The target is the response regulator receiver protein from Catenovulum agarivorans.

Target sequence: MNILLVDDNASVRGVLAQALETHGYQVTTADNGLAGLNAAKNGCYDFIVTDYKMPIIDGVKLIENITTDLKFPKSKVLLLTTEVSDKAKFIFEKLKINWLAKPVEAAQLLKQLPQVPTPQIA

Starting binder sequence: SNNMSPKERVEAMVKRSERHIAEARAAHGGKLPAKDEAIVEAYIRDTKRHMRRLERAERRANQ

None of the binders described here has been made or assayed, so all structures and effects on binding are predictions.

The first candidate changes A to Q at position 24 of the starting binder, which serves as the initial baseline. The alanine lies in the first helix and rests against the target's I56. The replacement is computed to be unfavorable and is not kept. Glutamine still meets I56, but the binder's R16 loses contact with the target's T68. A small nonpolar side chain may suit the surface of I56 better than a longer, polar one.

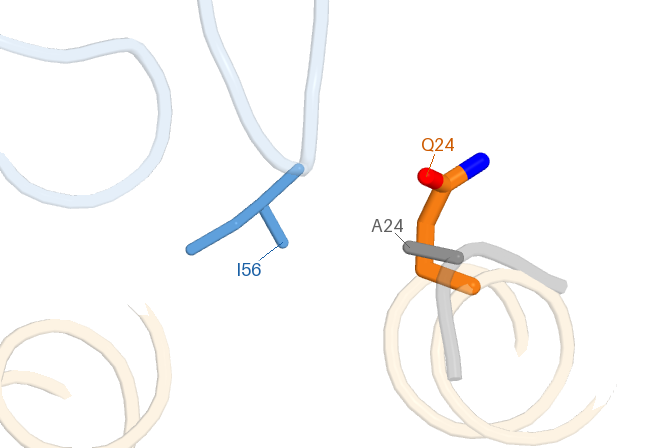
A to Q at binder position 24 beside target I56, with the old side chain in gray, the new one in orange and the target residue in blue. Here and below, any dashes link polar atoms that lie close in one sampled model; the text follows the consensus of the predictions, so the two can differ.

The second candidate carries R to L at position 16, in the first helix. The arginine lies against the target's E64, N65 and T68 and forms salt bridges with E64 and D69. This change is computed to be strongly unfavorable, and the baseline stands. Leucine only grazes N65 and D69, and the binder's M13, D36 and Y43 lose their respective contacts with target D69, I56 and L37. Removing a long, positively charged side chain from an acidic patch probably unsettles the wider interface.

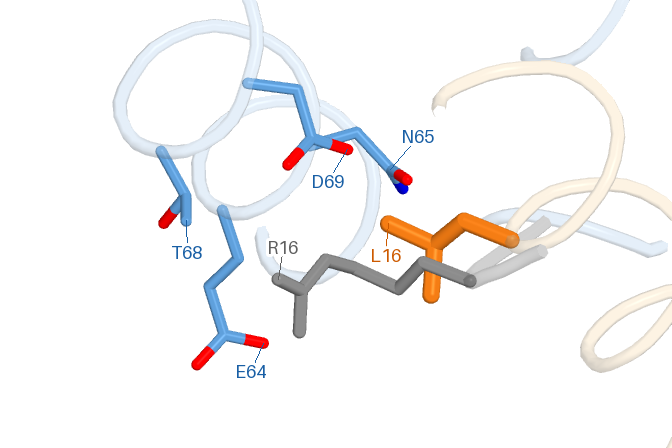
R to L at binder position 16, with target E64, N65, T68 and D69.

In the second helix, Y to D at position 43 replaces a ring that covers the target's L34, L37 and N38. The computed effect is highly unfavorable, so tyrosine stays. The variant cannot be placed reliably on the target, which leaves its contacts unknown. A likely explanation is that a short, charged aspartate cannot shield the leucines as an aromatic ring does, and is itself costly to remove from water.

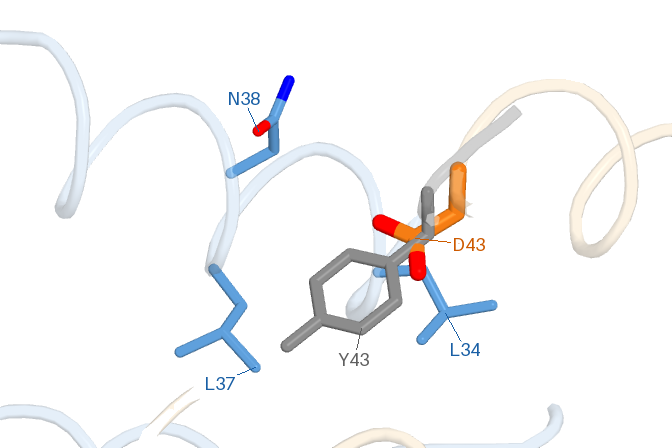
Y to D at binder position 43, with target L34, L37 and N38.

Another candidate introduces R to M at position 16, putting a flexible, neutral chain where arginine engages the target's E64, N65, T68 and D69. It is computed to be unfavorable by a wide margin and is set aside. Methionine retains only N65, while the binder's M13, V40 and Y43 part from target D69, I56 and L37, respectively. Length and flexibility appear insufficient here without the charged end of the arginine.

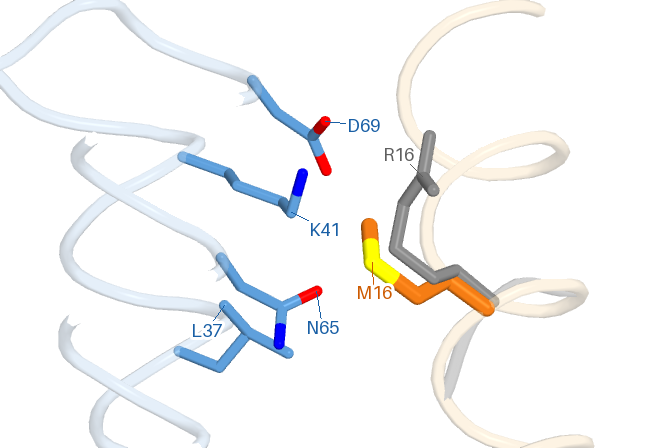
R to M at binder position 16, with the old binder laid onto the new pose and target L37, K41, N65 and D69 drawn.

In the loop between the binder's helices, L to V at position 32 shortens a residue that only brushes the target's I56. The replacement is computed to be strongly unfavorable, and leucine is retained. Valine does settle against I56, but the binder's I39 loses that same partner, its R16 leaves target T68, and its D46 no longer forms a salt bridge with target K41. Branching close to the backbone may alter the loop and shift how both helices meet the target.

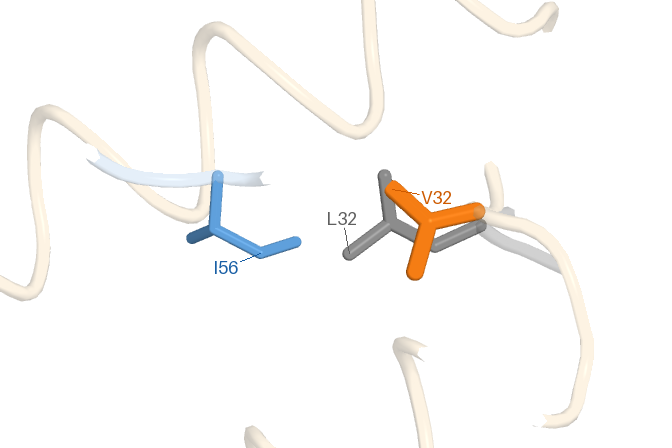
L to V at binder position 32, beside target I56.

The next replacement is H to Q at position 20, in the first helix. The histidine contacts the target's I57 and K61 and hydrogen-bonds to its N65. This candidate is computed to be favorable and becomes the baseline. Glutamine preserves those interactions and adds a hydrogen bond to target E64. Its flexible side chain may fit this site more easily than the imidazole ring, although the contacts do not establish that the added bond is responsible.

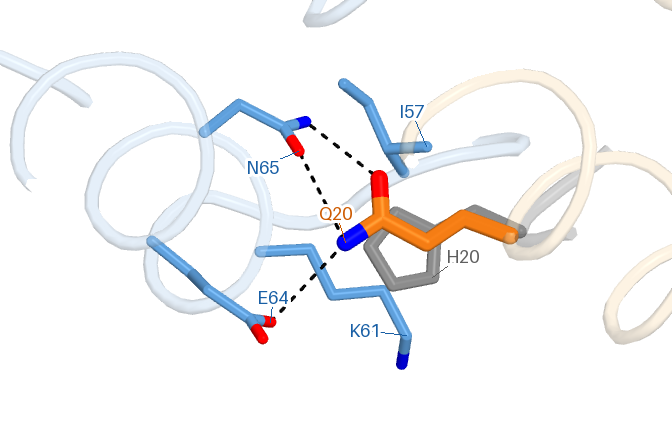
H to Q at binder position 20, with target I57, K61, E64 and N65.

With the binder's Q20 in place, D to N at position 46 removes a negative charge from the second helix. The aspartate touches the target's N38, forms a salt bridge with K41 and hydrogen-bonds to N42. The computed effect is about neutral, and the baseline keeps aspartate. Asparagine holds the same partners, with a hydrogen bond to K41 in place of the salt bridge. This suggests that a suitably placed polar group matters more here than a full charge.

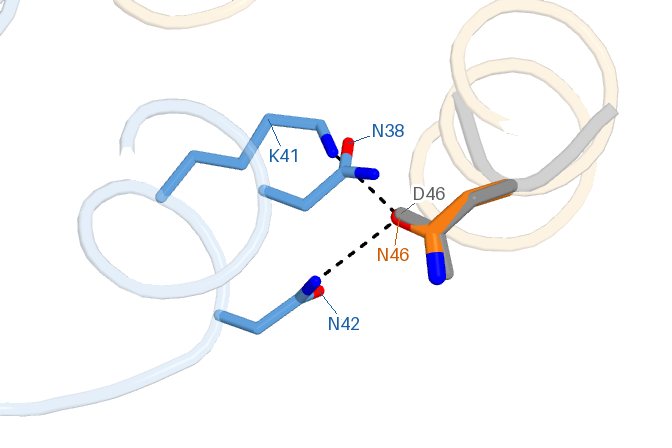
D to N at binder position 46, with target N38, K41 and N42.

R to I at position 16 substitutes a branched hydrocarbon for the arginine that reaches the target's E64, N65, T68 and D69. The result is computed to be very unfavorable, and arginine remains. No dependable bound arrangement emerges, so no new contacts can be assigned. Like leucine and methionine, isoleucine presumably has little to offer a patch of carboxylates and other polar groups.

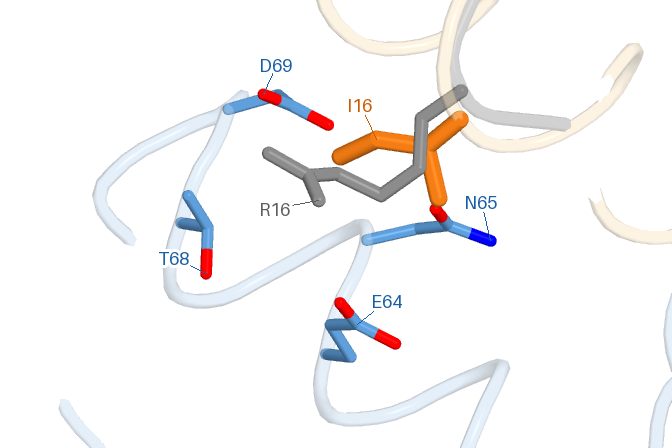
R to I at binder position 16, with the variant laid onto the earlier design's pose beside target E64, N65, T68 and D69.

A charge reversal in the first helix, E to R at position 23, alters a residue in only glancing contact with the target's K61. It is computed to make little difference and is not adopted. The arginine finds no persistent partner on the target. The position probably faces mostly solvent, where either charge can be accommodated despite the nearby lysine.

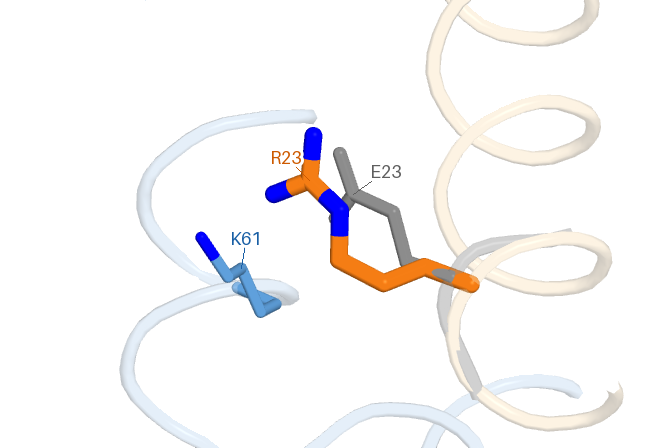
E to R at binder position 23, near target K61.

R to K at position 16 preserves the positive charge of a residue that pairs with the target's E64 and D69 and lies along N65 and T68. This candidate is computed to be unfavorable, though less severely than the nonpolar replacements, and the baseline is unchanged. Lysine keeps the D69 salt bridge and the N65 contact and hydrogen-bonds to T68, but no longer engages E64. Charge seems to supply part of what the site needs, with arginine's longer reach and broad guanidinium group supplying the rest.

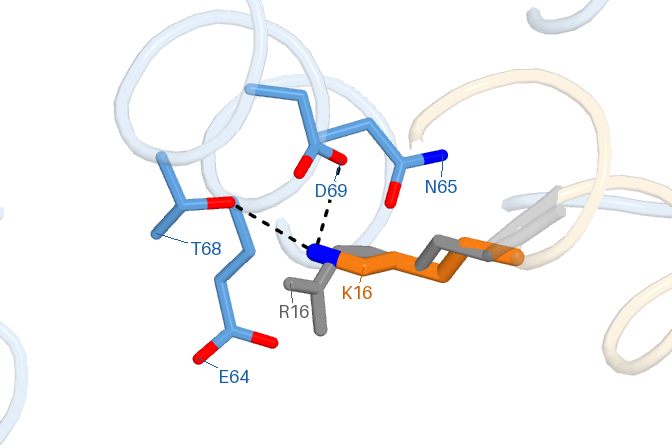
R to K at binder position 16, with target E64, N65, T68 and D69.

Earlier in the first helix, V to Y at position 10 enlarges a side chain that sits against the target's K41. The replacement is computed to be markedly unfavorable and is discarded. Tyrosine keeps that contact and adds a hydrogen bond to K41, and the binder's D46 gains one to target N38. However, the binder's M13 loses target L37 and N65, and its H50 no longer lies against K41. The bulky ring may push its neighbors out of place, at a cost that the new bonds do not repay.

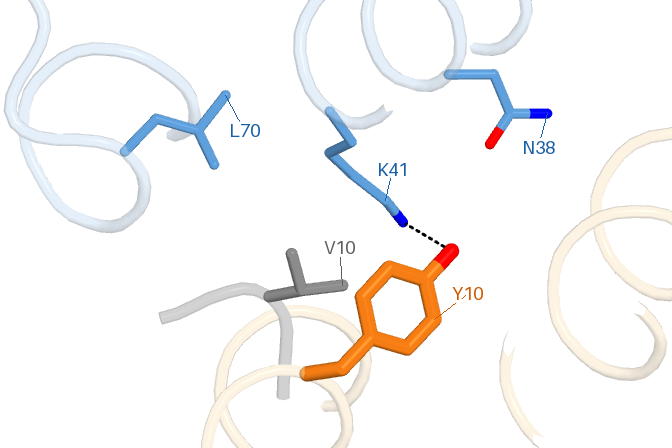
V to Y at binder position 10, with target N38, K41 and L70.

A to S at position 12 adds a hydroxyl to a first-helix residue that adjoins the target's D69. The candidate is computed to be roughly equivalent to the baseline, which retains alanine. Serine maintains the contact and also hydrogen-bonds to D69. Such a bond may bring little net gain because both groups could otherwise bond to water.

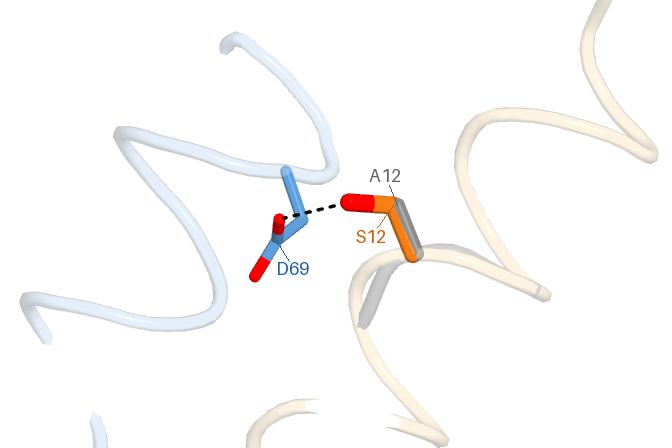
A to S at binder position 12, beside target D69.

In the second helix, H to T at position 50 replaces a ring that lies against the target's K41 and N42, hydrogen-bonding to the backbone of K41 and to N42. The change is computed to be favorable, and T50 joins Q20 in the baseline. Threonine still touches K41 and bonds to N42, but gives up the other interactions. The contacts alone do not explain the gain, although a compact polar side chain may be easier to accommodate here.

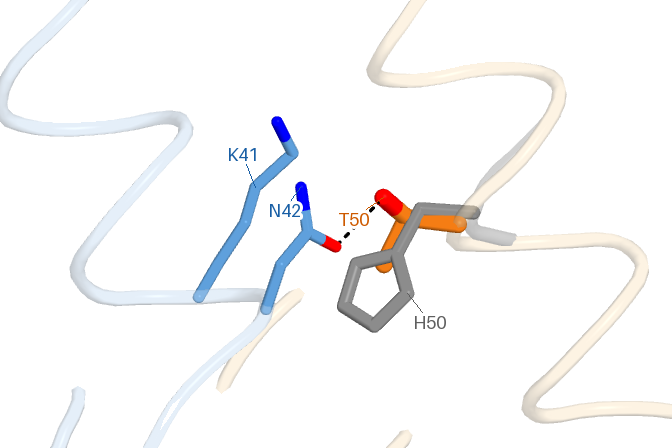
H to T at binder position 50, with target K41 and N42.

On this baseline, A to K at position 12 places a positive charge where alanine touches the target's D69. The computed outcome is essentially unchanged, and lysine is not carried forward. It rests against D69 without forming a salt bridge. Together with the serine result, this points to a tolerant position, where being near an opposite charge does not ensure a useful pairing.

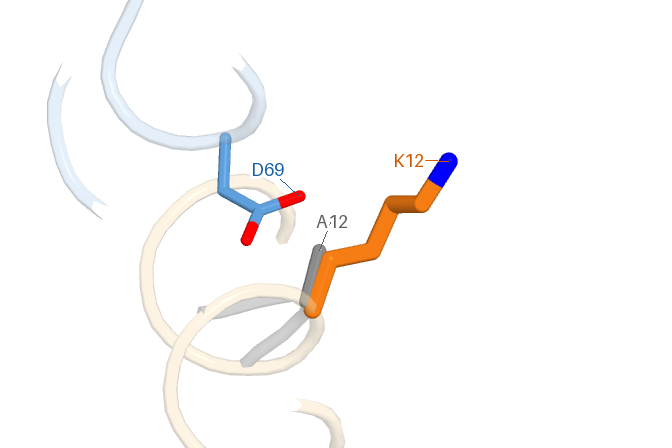
A to K at binder position 12, beside target D69.

Q to F at position 20 exchanges an amide for an aromatic ring. In the current baseline, the glutamine contacts the target's K61 and hydrogen-bonds to N65, while its earlier contacts with I57 and E64 are absent. The replacement is computed to be about neutral, so glutamine stays. Phenylalanine lies against I57 and K61 without the hydrogen bond, and the backbone of the binder's M13 now bonds to N65. Nonpolar contact may compensate for the lost polar one, implying that a side-chain hydrogen bond is not essential here.

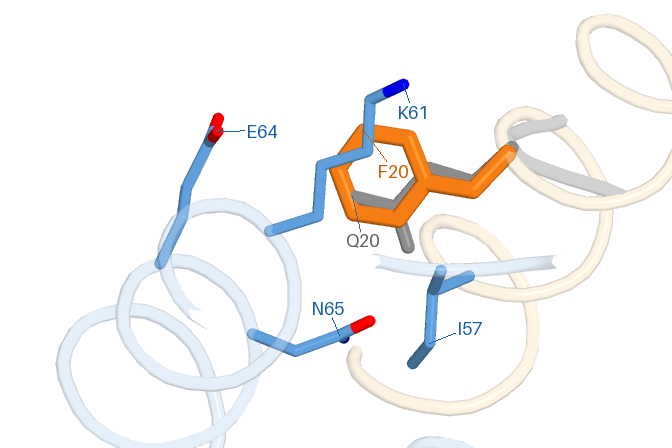
Q to F at binder position 20, with target I57, K61, E64 and N65.

I to H at position 39 alters a second-helix residue nestled among the target's N32, L34 and I56. No appreciable change is computed, and isoleucine is kept. Histidine contacts only N32, and the binder's V40 loses target I56 while its Q20 gains target I57. The contacts do not readily explain why losing this much hydrophobic packing costs so little.

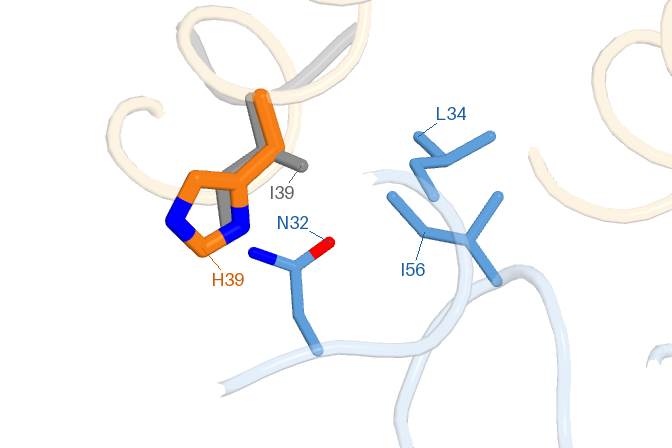
I to H at binder position 39, with target N32, L34 and I56.

R to Q at position 16 introduces a polar but uncharged side chain. The arginine in this baseline runs along the target's N65 and T68 and forms a salt bridge with D69. Glutamine is computed to be strongly unfavorable and is not adopted. The binder's placement on the target becomes too uncertain for contacts to be described. Since every neutral replacement here carries a larger penalty than lysine does, positive charge is probably a central requirement.

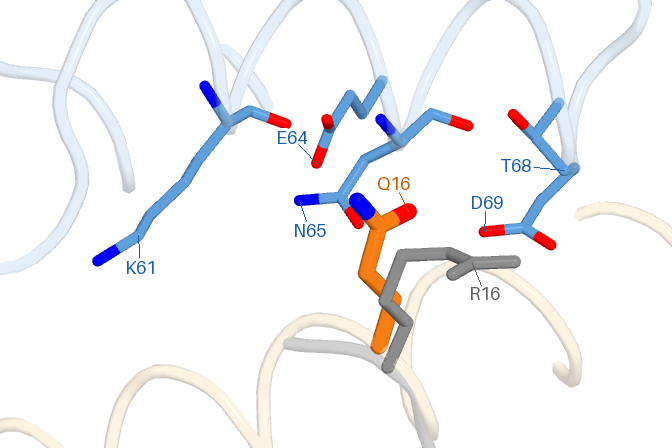
R to Q at binder position 16, with the variant laid onto the earlier design's pose beside target K61, E64, N65, T68 and D69.

M to I at position 13 reshapes a hydrophobic residue of the first helix that reaches among the target's L37, K41, N65, D69 and L70. This candidate is computed to be unfavorable, and methionine is retained. Isoleucine keeps L37, D69 and L70 but loses K41 and N65. The binder's D46 also loses its salt bridge to target K41, which gains a hydrogen bond from binder T47. The longer, unbranched methionine probably fills this site more completely.

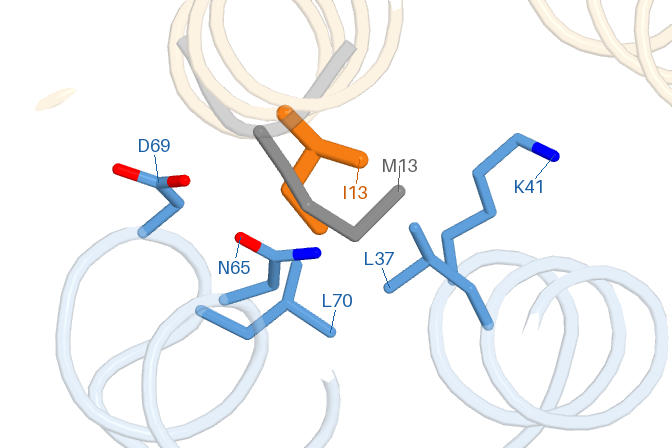
M to I at binder position 13, with target L37, K41, N65, D69 and L70.

The best design overall combines H to Q at position 20 with H to T at position 50. It is computed to be far more favorable than the starting binder, and its interface is predicted with confidence.

Final binder sequence: SNNMSPKERVEAMVKRSERQIAEARAAHGGKLPAKDEAIVEAYIRDTKRTMRRLERAERRANQ

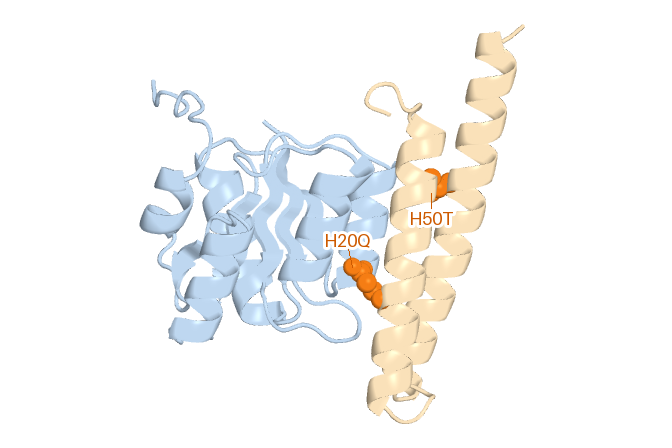
The whole final complex, with the target in pale blue, the binder in pale orange and the changed side chains, Q20 and T50, as orange spheres.

Against this target, the predictions favor an interface built around binder positions 13, 16 and 43. Position 16 calls for arginine facing the acidic patch around the target's D69, with lysine only a partial substitute. Position 13 favors the flexible, hydrophobic methionine over isoleucine among target L37, K41, N65 and L70. Position 43 favors tyrosine across target L34 and L37, although aspartate is the only alternative examined. Around this core, glutamine is preferred to histidine at binder position 20, near target K61 and N65, with phenylalanine doing about as well as glutamine. The small, polar threonine is preferred at binder position 50, beside target K41 and N42.

Binder positions 12, 23, 39 and 46 tolerate the replacements tried, without predicted gain. The predictions argue against a neutral residue at position 16, a short acidic one at 43, a bulky ring at 10, glutamine at 24 and valine at loop position 32. More generally, they favor keeping the core residues seated over gaining a local contact that disturbs them.